# Tuning a minibinder against a GP-PDE domain protein

The starting design is a helical minibinder of 94 residues that lays its third helix across surface loops of its target, a GP-PDE domain-containing protein from Gemmatimonadota.

Target: MASDPLALSGAVEIIAHRGFSARAPENTIAALTLALEEGATAVEFDLRTAGDGNPVLMHDETLNRTTNGIGNVEELSLEQLAQLDAGSWFNSTFEGERVPSLTEALECLKVQVKTIFAELKGGGKNQNLLNVVSITRAAGLLEKTVFIAKDWSLLDELRRHAPEALIGPIVERREQTQGALTRFTNDPRCLLDFDARILLQDPKIALYAKQNGMEIAVWTVDKIADAELLLNLGVRRITTNQVGRMLAWARTL

Starting design: MLSESEEEILELAREIMEETVKEYRNSSLEEFGDSFLSEFLSKNPDLIDDEDDKEYIRNMAQSFMYHYKRYGISDEVIDELLDNFSDMLEDFFR

Predicted complex (target, then binder):
């Protein structure tokens, strides 16, 4: 047996939300690269499926907010998505940034990254999860990737293609906590990925999850005071937009 | 739930955005963002002193103007963009 797949070597893991999204356009190579340049060892990004079945980095179902395009991601091929400007909405310095494929994102991360949090965005019926697993395995990064999802059935389906995959059911509401524990207890390759507000509002939930042997990550934490409270609860994985601020804080620990 | 002062700040930010659009609709995104941030800070002294937070707010204003230039002729579209901006700013203060 390899070492604990979710073990942390430091006091806290700072996870760059969609890359360094406070300073670069979310879900782009620029945002991922900037996070690594600033010293992050963990990144998070969102996966959707293009019209031709290729996984791409995109948070929204539509193109409108983060590109110069209009309409649904799933209506365009990877080649068509790659023609869009995904940076100018953020500022002119990033003109020419593209919607990355999963392959491109993994290529830019593979030398430096320690952990990837890849969110599976369910749109419905035809998740291309075999393709996601295949690309991630081919990059040599499957053992470093935690697949997270709000729709927990996507994690079950992904696991049918890769039983060894690390997973993280996203907990958005406090009432989901007991269900997540019931479903995922005793899985050493699973963490719970909480909306931080749940744990800040009811700290006993963090203690209960840890008593049940579950590793915990939280999102999205941009304030040092909240990060300190969460660390005091034993939460050691923090997803943030403010990567520079959180890395500086982590170095004082 | 927002306090009364937070609701007043959001309402003021919306008004500043509307005024900045009128004056700077033909400016660069960077000039627009700088103008919004400058006015926002002048009307809310000491509200924000962290440079990363100031940059985040500047970028919200730039993103608003980017979409305004692409979509923003009708009053309905402008109101939608202002609502999205207000939601982002509300999340920032939470």
């Amino acid at each position: 047996m390899a070492s604990d797949p979710l073990a942390l070597s430091g006091a806290v893991e700072i996870i760059a939300h969609r890359g360094f999204s406070a300073r670069a356009p979310e879900n782009t190579i620029a945002a991922l690269t900037l996070a690594l340049e600033e010293g992050a060892t963990a990144v998070e990004f969102d996966l959707r499926t293009a019209g031709d079945g290729n996984p791409v980095l995109m948070h929204d179902e539509t193109l409108n907010r983060t590109t110069n395009g209009i309409g649904n991601v799933e209506e365009l091929s990877l080649e068509q998505l790659a023609q869009l400007d995904a940076g100018s909405w953020f500022n002119s310095t990033f003109e020419g940034e593209r919607v990355p494929s999963l392959t491109e994102a993994l290529e830019c991360l593979k030398v430096q990254v320690k952990t990837i949090f890849a969110e599976l965005k369910g749109g419905g019926k035809n998740q291309n999860l075999l393709n996601v697993v295949s690309i991630t395995r081919a990059a040599g990064l499957l053992e470093k990737t935690v697949f997270i999802a709000k729709d927990w059935s996507l994690l079950d389906e992904l696991r049918r293609h890769a039983p060894e995959a690390l997973i993280g059911p996203i907990v958005e509401r406090r009432e989901q906590t007991q269900g997540a524990l019931t479903r995922f207890t005793n899985d050493p390759r699973c963490l719970l990925d909480f909306d931080a507000r749940i744990l800040l509002q009811d700290p006993k939930i963090a203690l209960y999850a840890k008593q049940n042997g579950m590793e915990i990550a939280v999102w999205t934490v941009d304030k040092i005071a909240d990060a300190e409270l969460l660390l005091n609860l034993g939460v050691r994985r923090i997803t943030t937009n403010q990567v520079g601020r959180m890395l500086a804080w982590a170095r004082t620990l | 739930m927002l306090s009364e002062s937070e609701e007043e700040i959001l309402e003021l930010a919306r008004e500043i955005m509307e005024e900045t659009v009128k004056e700077y609709r033909n400016s660069s995104l960077e000039e627009f963002g700088d103008s919004f941030l400058s006015e926002f800070l002048s009307k809310n002294p000491d509200l924000i002193d962290d440079e990363d937070d100031k940059e985040y707010i500047r970028n919200m204003a730039q993103s608003f103007m980017y979409h305004y230039k692409r979509y923003g002729i009708s009053d309905e579209v402008i109101d939608e963009l202002l609502d999205n901006f207000s939601d982002m700013l509300e999340d920032f203060f939470r």

Along that helix, Tyr56 rests on target Ala22, while Asn59, Gln62 and Tyr66 meet target Ser88 to Phe90. Binder His67, Arg70 and Tyr71 follow the target loop from Arg65 to Ile70, and binder Asp50 and Asp53 pair with target Arg245. All structures and binding effects here are computed rather than measured.

Each candidate is built on the current lead, the best design so far, and compared with it.

## E30D/R70H

Binder Glu30 hydrogen-bonds to target Ser92, and Arg70 to the backbone of target Thr67 and Asn68. Put simply, E30D/R70H is predicted to make the binder stick far less tightly. Asp30 loses its partner, and His70 retains only target Asn68. Both replacements probably lack the reach.

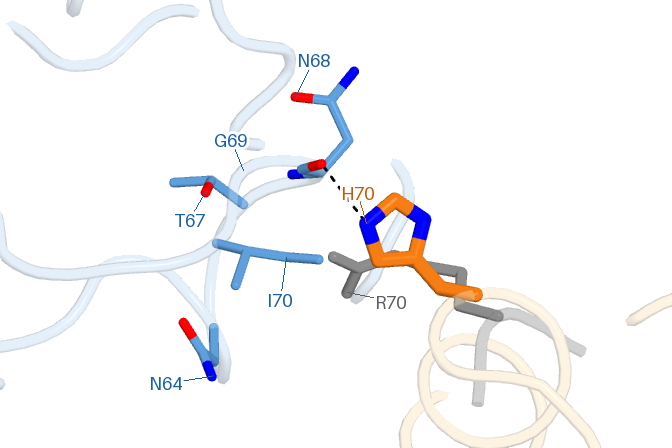
R70H beside target Thr67 and Asn68, with the old side chain gray, the new one orange and target residues blue. Dashes in these pictures mark polar contacts in a single prediction; the description keeps to bonds found in a majority of the models.

## S63G/H67K

Binder Ser63 grazes target Trp89, while His67 lies against target Arg65 and bonds to its backbone. The prediction for S63G/H67K reads as a large loss in affinity. No reliable binding arrangement emerges. Glycine may loosen the helix, or lysine may be repelled by the arginine.

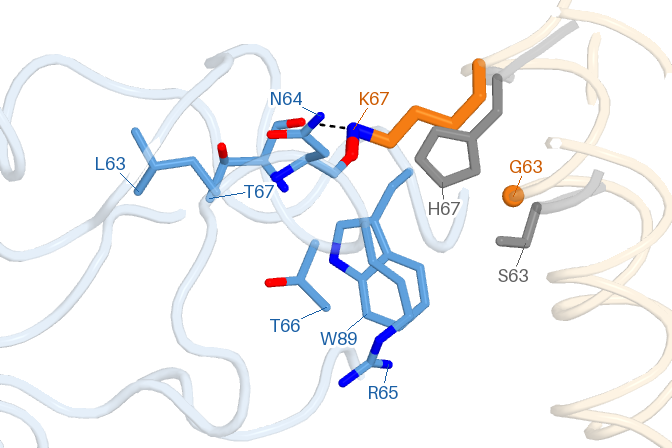
H67K and S63G with target Arg65 and Trp89.

## K54E/Q62N/S63A

Binder Lys54 has no steady partner, Gln62 bonds to the backbone of target Phe90, and Ser63 skims target Trp89. The computed outcome of K54E/Q62N/S63A is a less stable complex. Ala63 gains packing and a backbone hydrogen bond with that tryptophan, but the shorter Asn62 loses its bond. Binder Glu30 and Arg94 also lose hydrogen bonding, and together these losses may outweigh the gain.

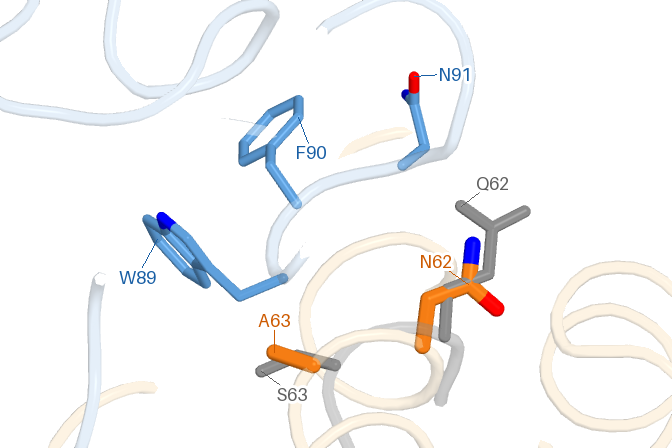
Q62N and S63A with target Trp89, Phe90 and Asn91.

## K22G/Y71F/F92Y

Binder Lys22 makes no lasting contact, Tyr71 rests on target Ile70, and Phe92 brushes target Lys223. K22G/Y71F/F92Y is expected to improve binding and becomes the current lead.

Phe71 keeps the isoleucine contact without a hydroxyl. Tyr92 settles against target Ala22 and Gln242, hydrogen-bonding to the latter, and binder Glu6 gains a salt bridge to target Lys223, although some hydrogen bonds elsewhere disappear. The new tyrosine hydroxyl plausibly helps, but its effect is not isolated.

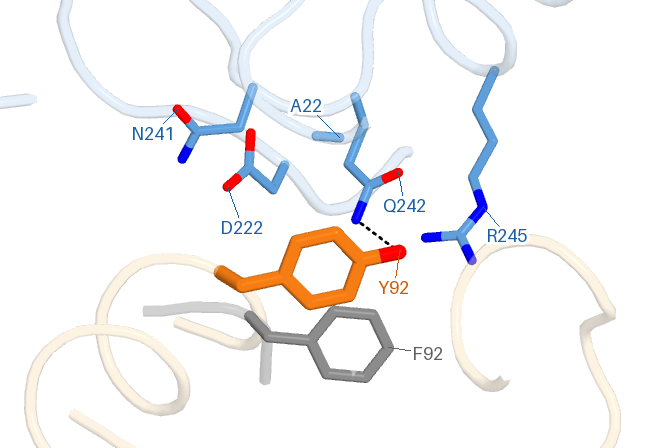
F92Y near target Ala22 and Gln242, with the old binder laid onto the new pose.

## L29S/L37I

Leu29 and Leu37, in the binder's second helix, have no steady target contacts. For the modelled complex, L29S/L37I is roughly affinity-neutral and is not carried forward. Neither replacement engages the target, which probably explains the indifference.

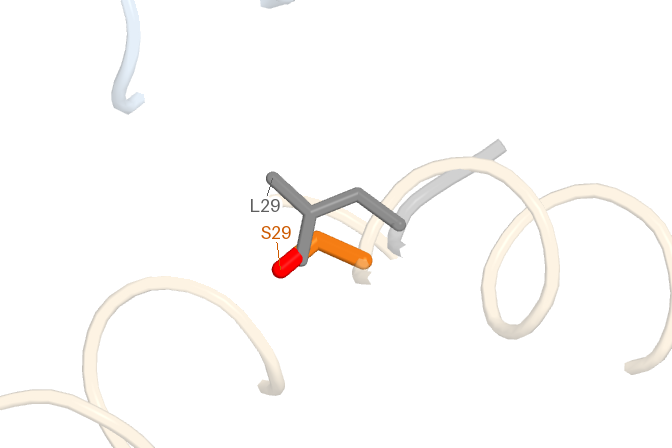
L29S, with no target residue near enough to draw.

## D50K/H67M

Binder Asp50 forms a salt bridge with target Arg245, and His67 bonds to the backbone of target Arg65. Once D50K/H67M is made, the binder is predicted to grip far more loosely than the current lead. Its placement becomes uncertain. Lysine may repel target Arg245, and methionine cannot supply histidine's side-chain hydrogen bond.

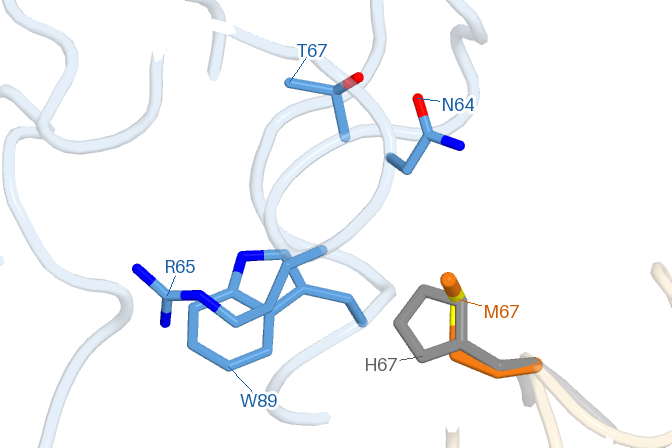
H67M near target Arg65, with the variant laid onto the earlier design's pose.

## E30Q/Y92A

Binder Glu30 now only grazes target Ser92, while Tyr92 engages target Ala22 and Gln242. In short, E30Q/Y92A makes the modelled binder stick much less tightly. No dependable structure results, but removal of the tyrosine's ring and hydroxyl seems the likelier cause.

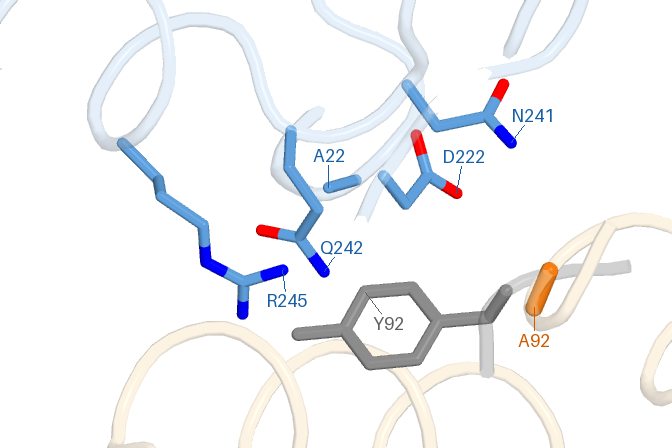
Y92A with target Ala22, Asp222 and Gln242.

## R70Y/F71L

Binder Arg70 bonds to the backbone of target Thr67 and Asn68, and Phe71 covers target Ile70. The computed verdict on R70Y/F71L is a probable large loss in affinity. The new contacts cannot be assigned. Tyrosine probably cannot bridge backbone carbonyls as arginine does, and leucine offers less packing surface.

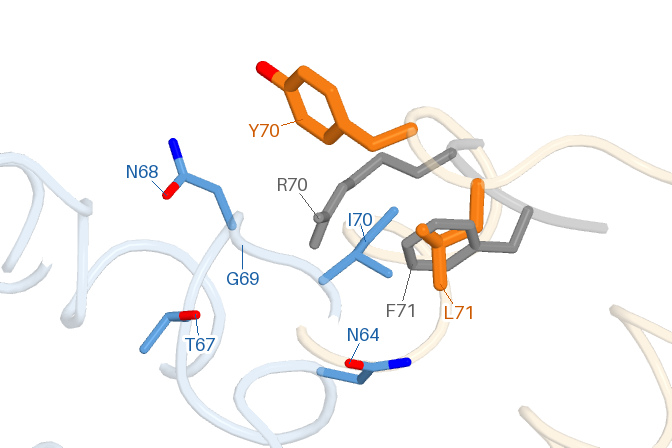
R70Y and F71L with target Thr67, Asn68 and Ile70.

## D50A/D91P/R94I

Binder Asp50 pairs with target Arg245, Asp91 brushes target Asp222 and Asn241, and Arg94 sits near the like-charged target Arg197. The predicted outcome of D50A/D91P/R94I is a greatly destabilized complex. With no trustworthy pose, the reasons are conjecture: alanine forfeits a salt bridge, and proline may disrupt the fourth helix, outweighing any relief of repulsion.

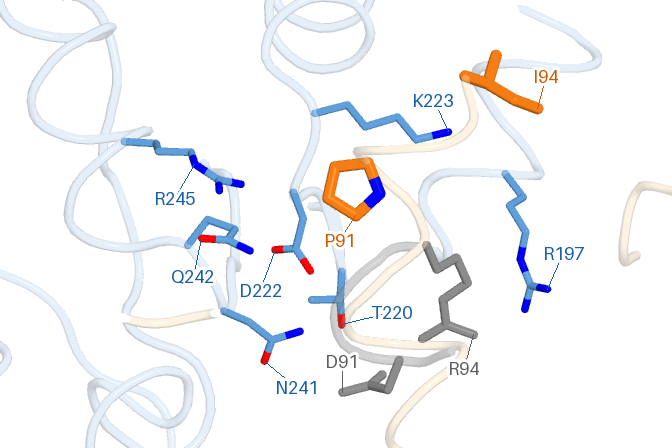
D91P and R94I near target Arg197 and Asp222, with the variant laid onto the earlier design's pose.

## Y56W/R70K

Binder Tyr56 leans on target Ala22, and Arg70 holds the backbone of target Thr67 and Asn68. Y56W/R70K is expected to weaken binding greatly. Yet Trp56 keeps its contact, and Lys70 bonds to the backbone of target Asn64, Thr67 and Gly69. The cost may lie elsewhere, as binder Asn59, Met60 and Met88 lose contacts along target Trp89 to Asn91.

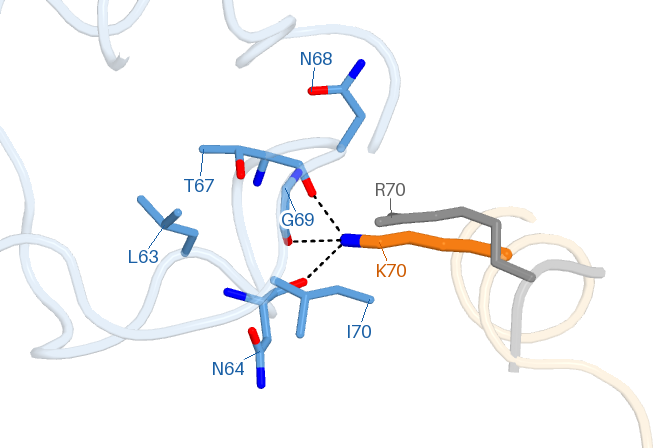
R70K with target Asn64, Thr67, Asn68 and Gly69.

## E55G/D91H/Y92L

Binder Glu55 and Asp91 touch the target only lightly, whereas Tyr92 hydrogen-bonds to target Gln242. For the modelled complex, E55G/D91H/Y92L is strongly affinity-reducing. The binder finds no convincing position, perhaps because leucine cannot make that bond and glycine weakens the third helix.

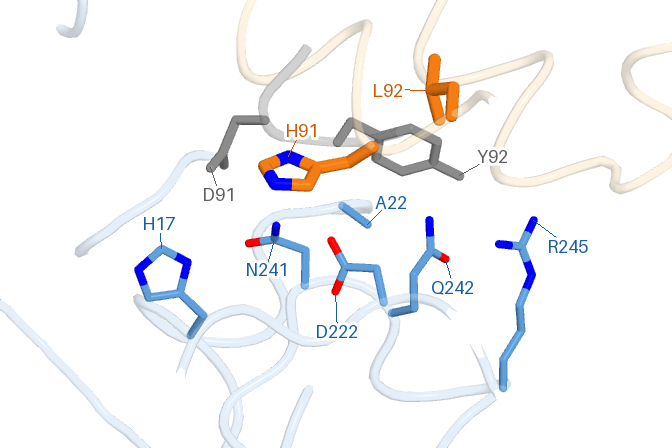
D91H and Y92L near target Asp222 and Gln242, with the variant laid onto the earlier design's pose.

## E55N/Y56F

Binder Glu55 skims target Asn91, and Tyr56 rests on target Ala22. With E55N/Y56F in place, the predicted grip is looser than the current lead's. Neither new residue holds a contact, and binder Met60, Met88 and Tyr92 lose packing. The Tyr56 hydroxyl may help seat this region, though E55N could also be responsible.

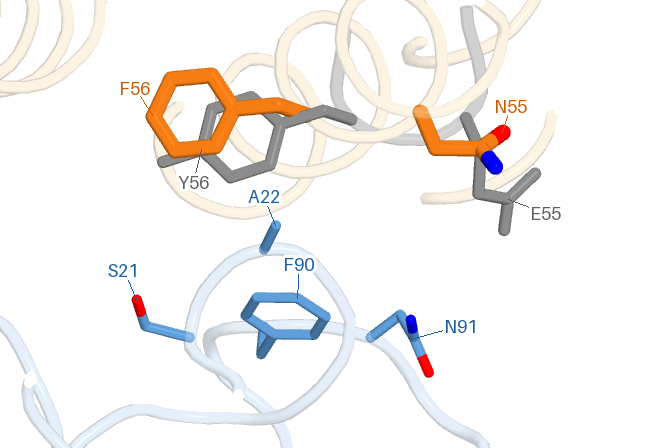
Y56F and E55N with target Ala22, Phe90 and Asn91.

## Y66L/Y92L

Binder Tyr66 lies against target Ser88 and Trp89, and Tyr92 against target Ala22 and Gln242. Put simply, Y66L/Y92L is predicted to make the binder stick far less tightly. The complex has no reliable geometry. Leucine is hydrophobic too, so at least one site probably needs tyrosine's flat ring or hydroxyl.

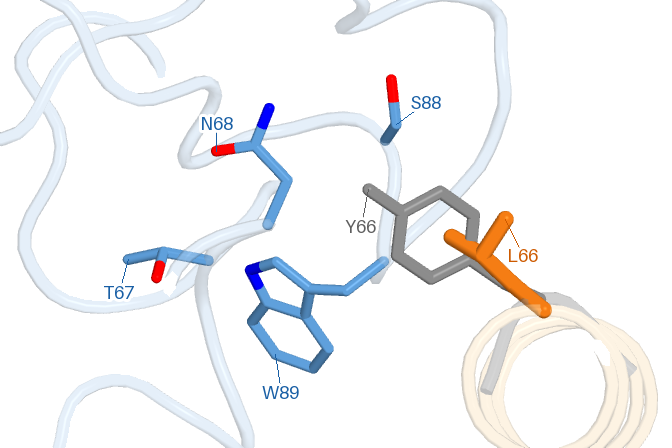
Y66L with target Ser88 and Trp89.

## L29N/I73G

Neither Leu29 nor the binder loop residue Ile73 steadily touches the target. The prediction for L29N/I73G reads as a probable gain in affinity, and this candidate becomes the current lead.

The new residues also stay out of contact, but binder Glu30, Asn59 and Gln62 gain bonds to the backbone of target Ser92, Ala22 and Phe90, respectively. Binder Tyr56 and Met60 lose packing, and Asn59 releases target Asn91. The benefit appears indirect, perhaps a reseating of the helices.

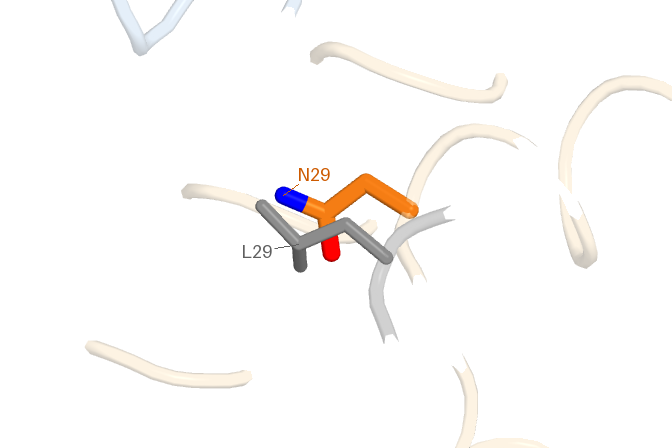
L29N, with no target residue within drawing range.

## N26D/D87E/D91N

Binder Asn26, in a loop, and Asp87 and Asp91, in the fourth helix, lack steady target partners in the current lead. The computed outcome of N26D/D87E/D91N is a destabilized complex. The replacements add no contacts. Binder Glu6 loses its salt bridge to target Lys223, and Tyr92 loses packing against target Asp222 and its bond to target Gln242, which may explain the decline.

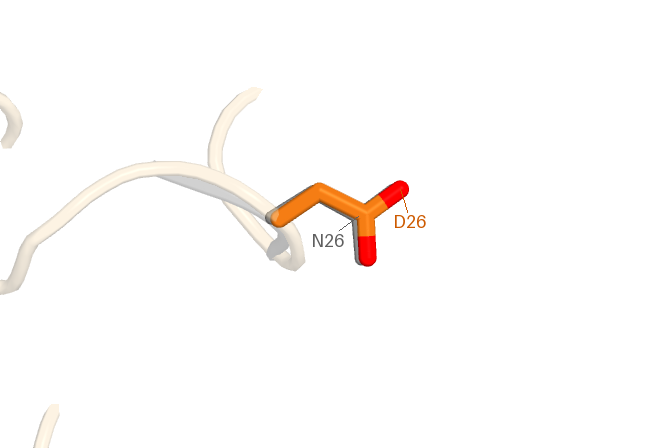
N26D, with no target residue close enough to show.

## V21A/D87E/D91N

Binder Val21, in the first helix, makes no lasting target contact, nor do Asp87 and Asp91. V21A/D87E/D91N is expected to weaken binding. Although Tyr56 regains target Ala22, the same Glu6 and Tyr92 contacts vanish again. The repetition suggests that the shared D87E/D91N pair disturbs this patch indirectly.

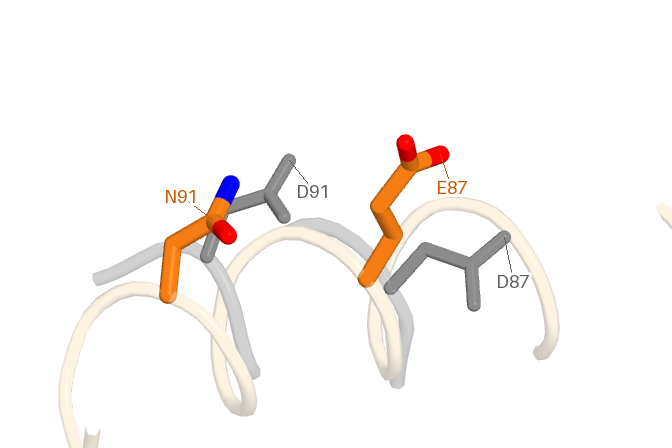
D91N and D87E, with no target residue near enough to draw.

## N26D/M88Q

Binder Asn26 and the fourth-helix residue Met88 have no steady target contacts in the current lead. For the modelled complex, N26D/M88Q is affinity-enhancing and is carried forward. Asp26 remains out of contact and Gln88 merely brushes target Arg65, so the contacts do not explain the gain.

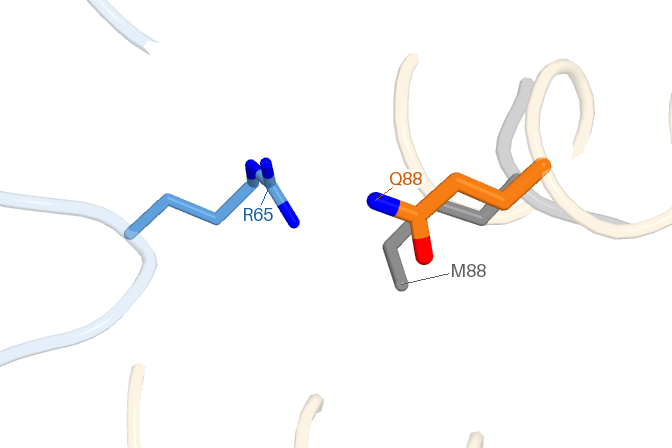
M88Q with target Arg65.

## K22G/N26D/L29N/Y71F/I73G/M88Q/F92Y

The best design combines K22G/Y71F/F92Y, L29N/I73G and N26D/M88Q. Its interface is confidently modelled, and it is predicted to bind far better than the start.

Final design: MLSESEEEILELAREIMEETVGEYRDSSNEEFGDSFLSEFLSKNPDLIDDEDDKEYIRNMAQSFMYHYKRFGGSDEVIDELLDNFSDQLEDYFR

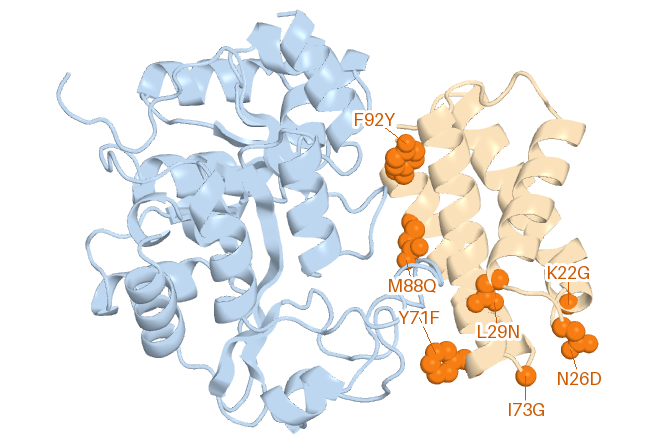
The final complex, with the target pale blue, the binder pale orange and side chains that differ from the start as orange spheres.

## What this target wants from a binder

The predictions favor a third helix whose polar side chains reach the backbone of the target's loops: Asn59 to target Ala22, Gln62 to target Phe90, His67 to target Arg65, and Arg70 to target Asn64 and Thr67 to Gly69. From the second helix, Glu30 does the same at target Ser92.

They also favor aromatic rings, with Tyr66 on target Trp89, Phe71 on target Ile70, and Tyr92 both packing against and hydrogen-bonding to target Gln242. Acidic binder residues complete the interface: Asp50, Asp52 and Asp53 around target Arg245, Glu55 at target Arg23, and Glu6 at target Lys223.

The predictions disfavor shortening the polar side chains that reach the loops, replacing His67, Arg70 or the interface tyrosines, removing the charge of Asp50, and putting glycine or proline in the third or fourth helix. Because mutations came in groups, these preferences are inferences. Positions without steady target contacts also deserve attention, since changes there move predicted affinity in both directions.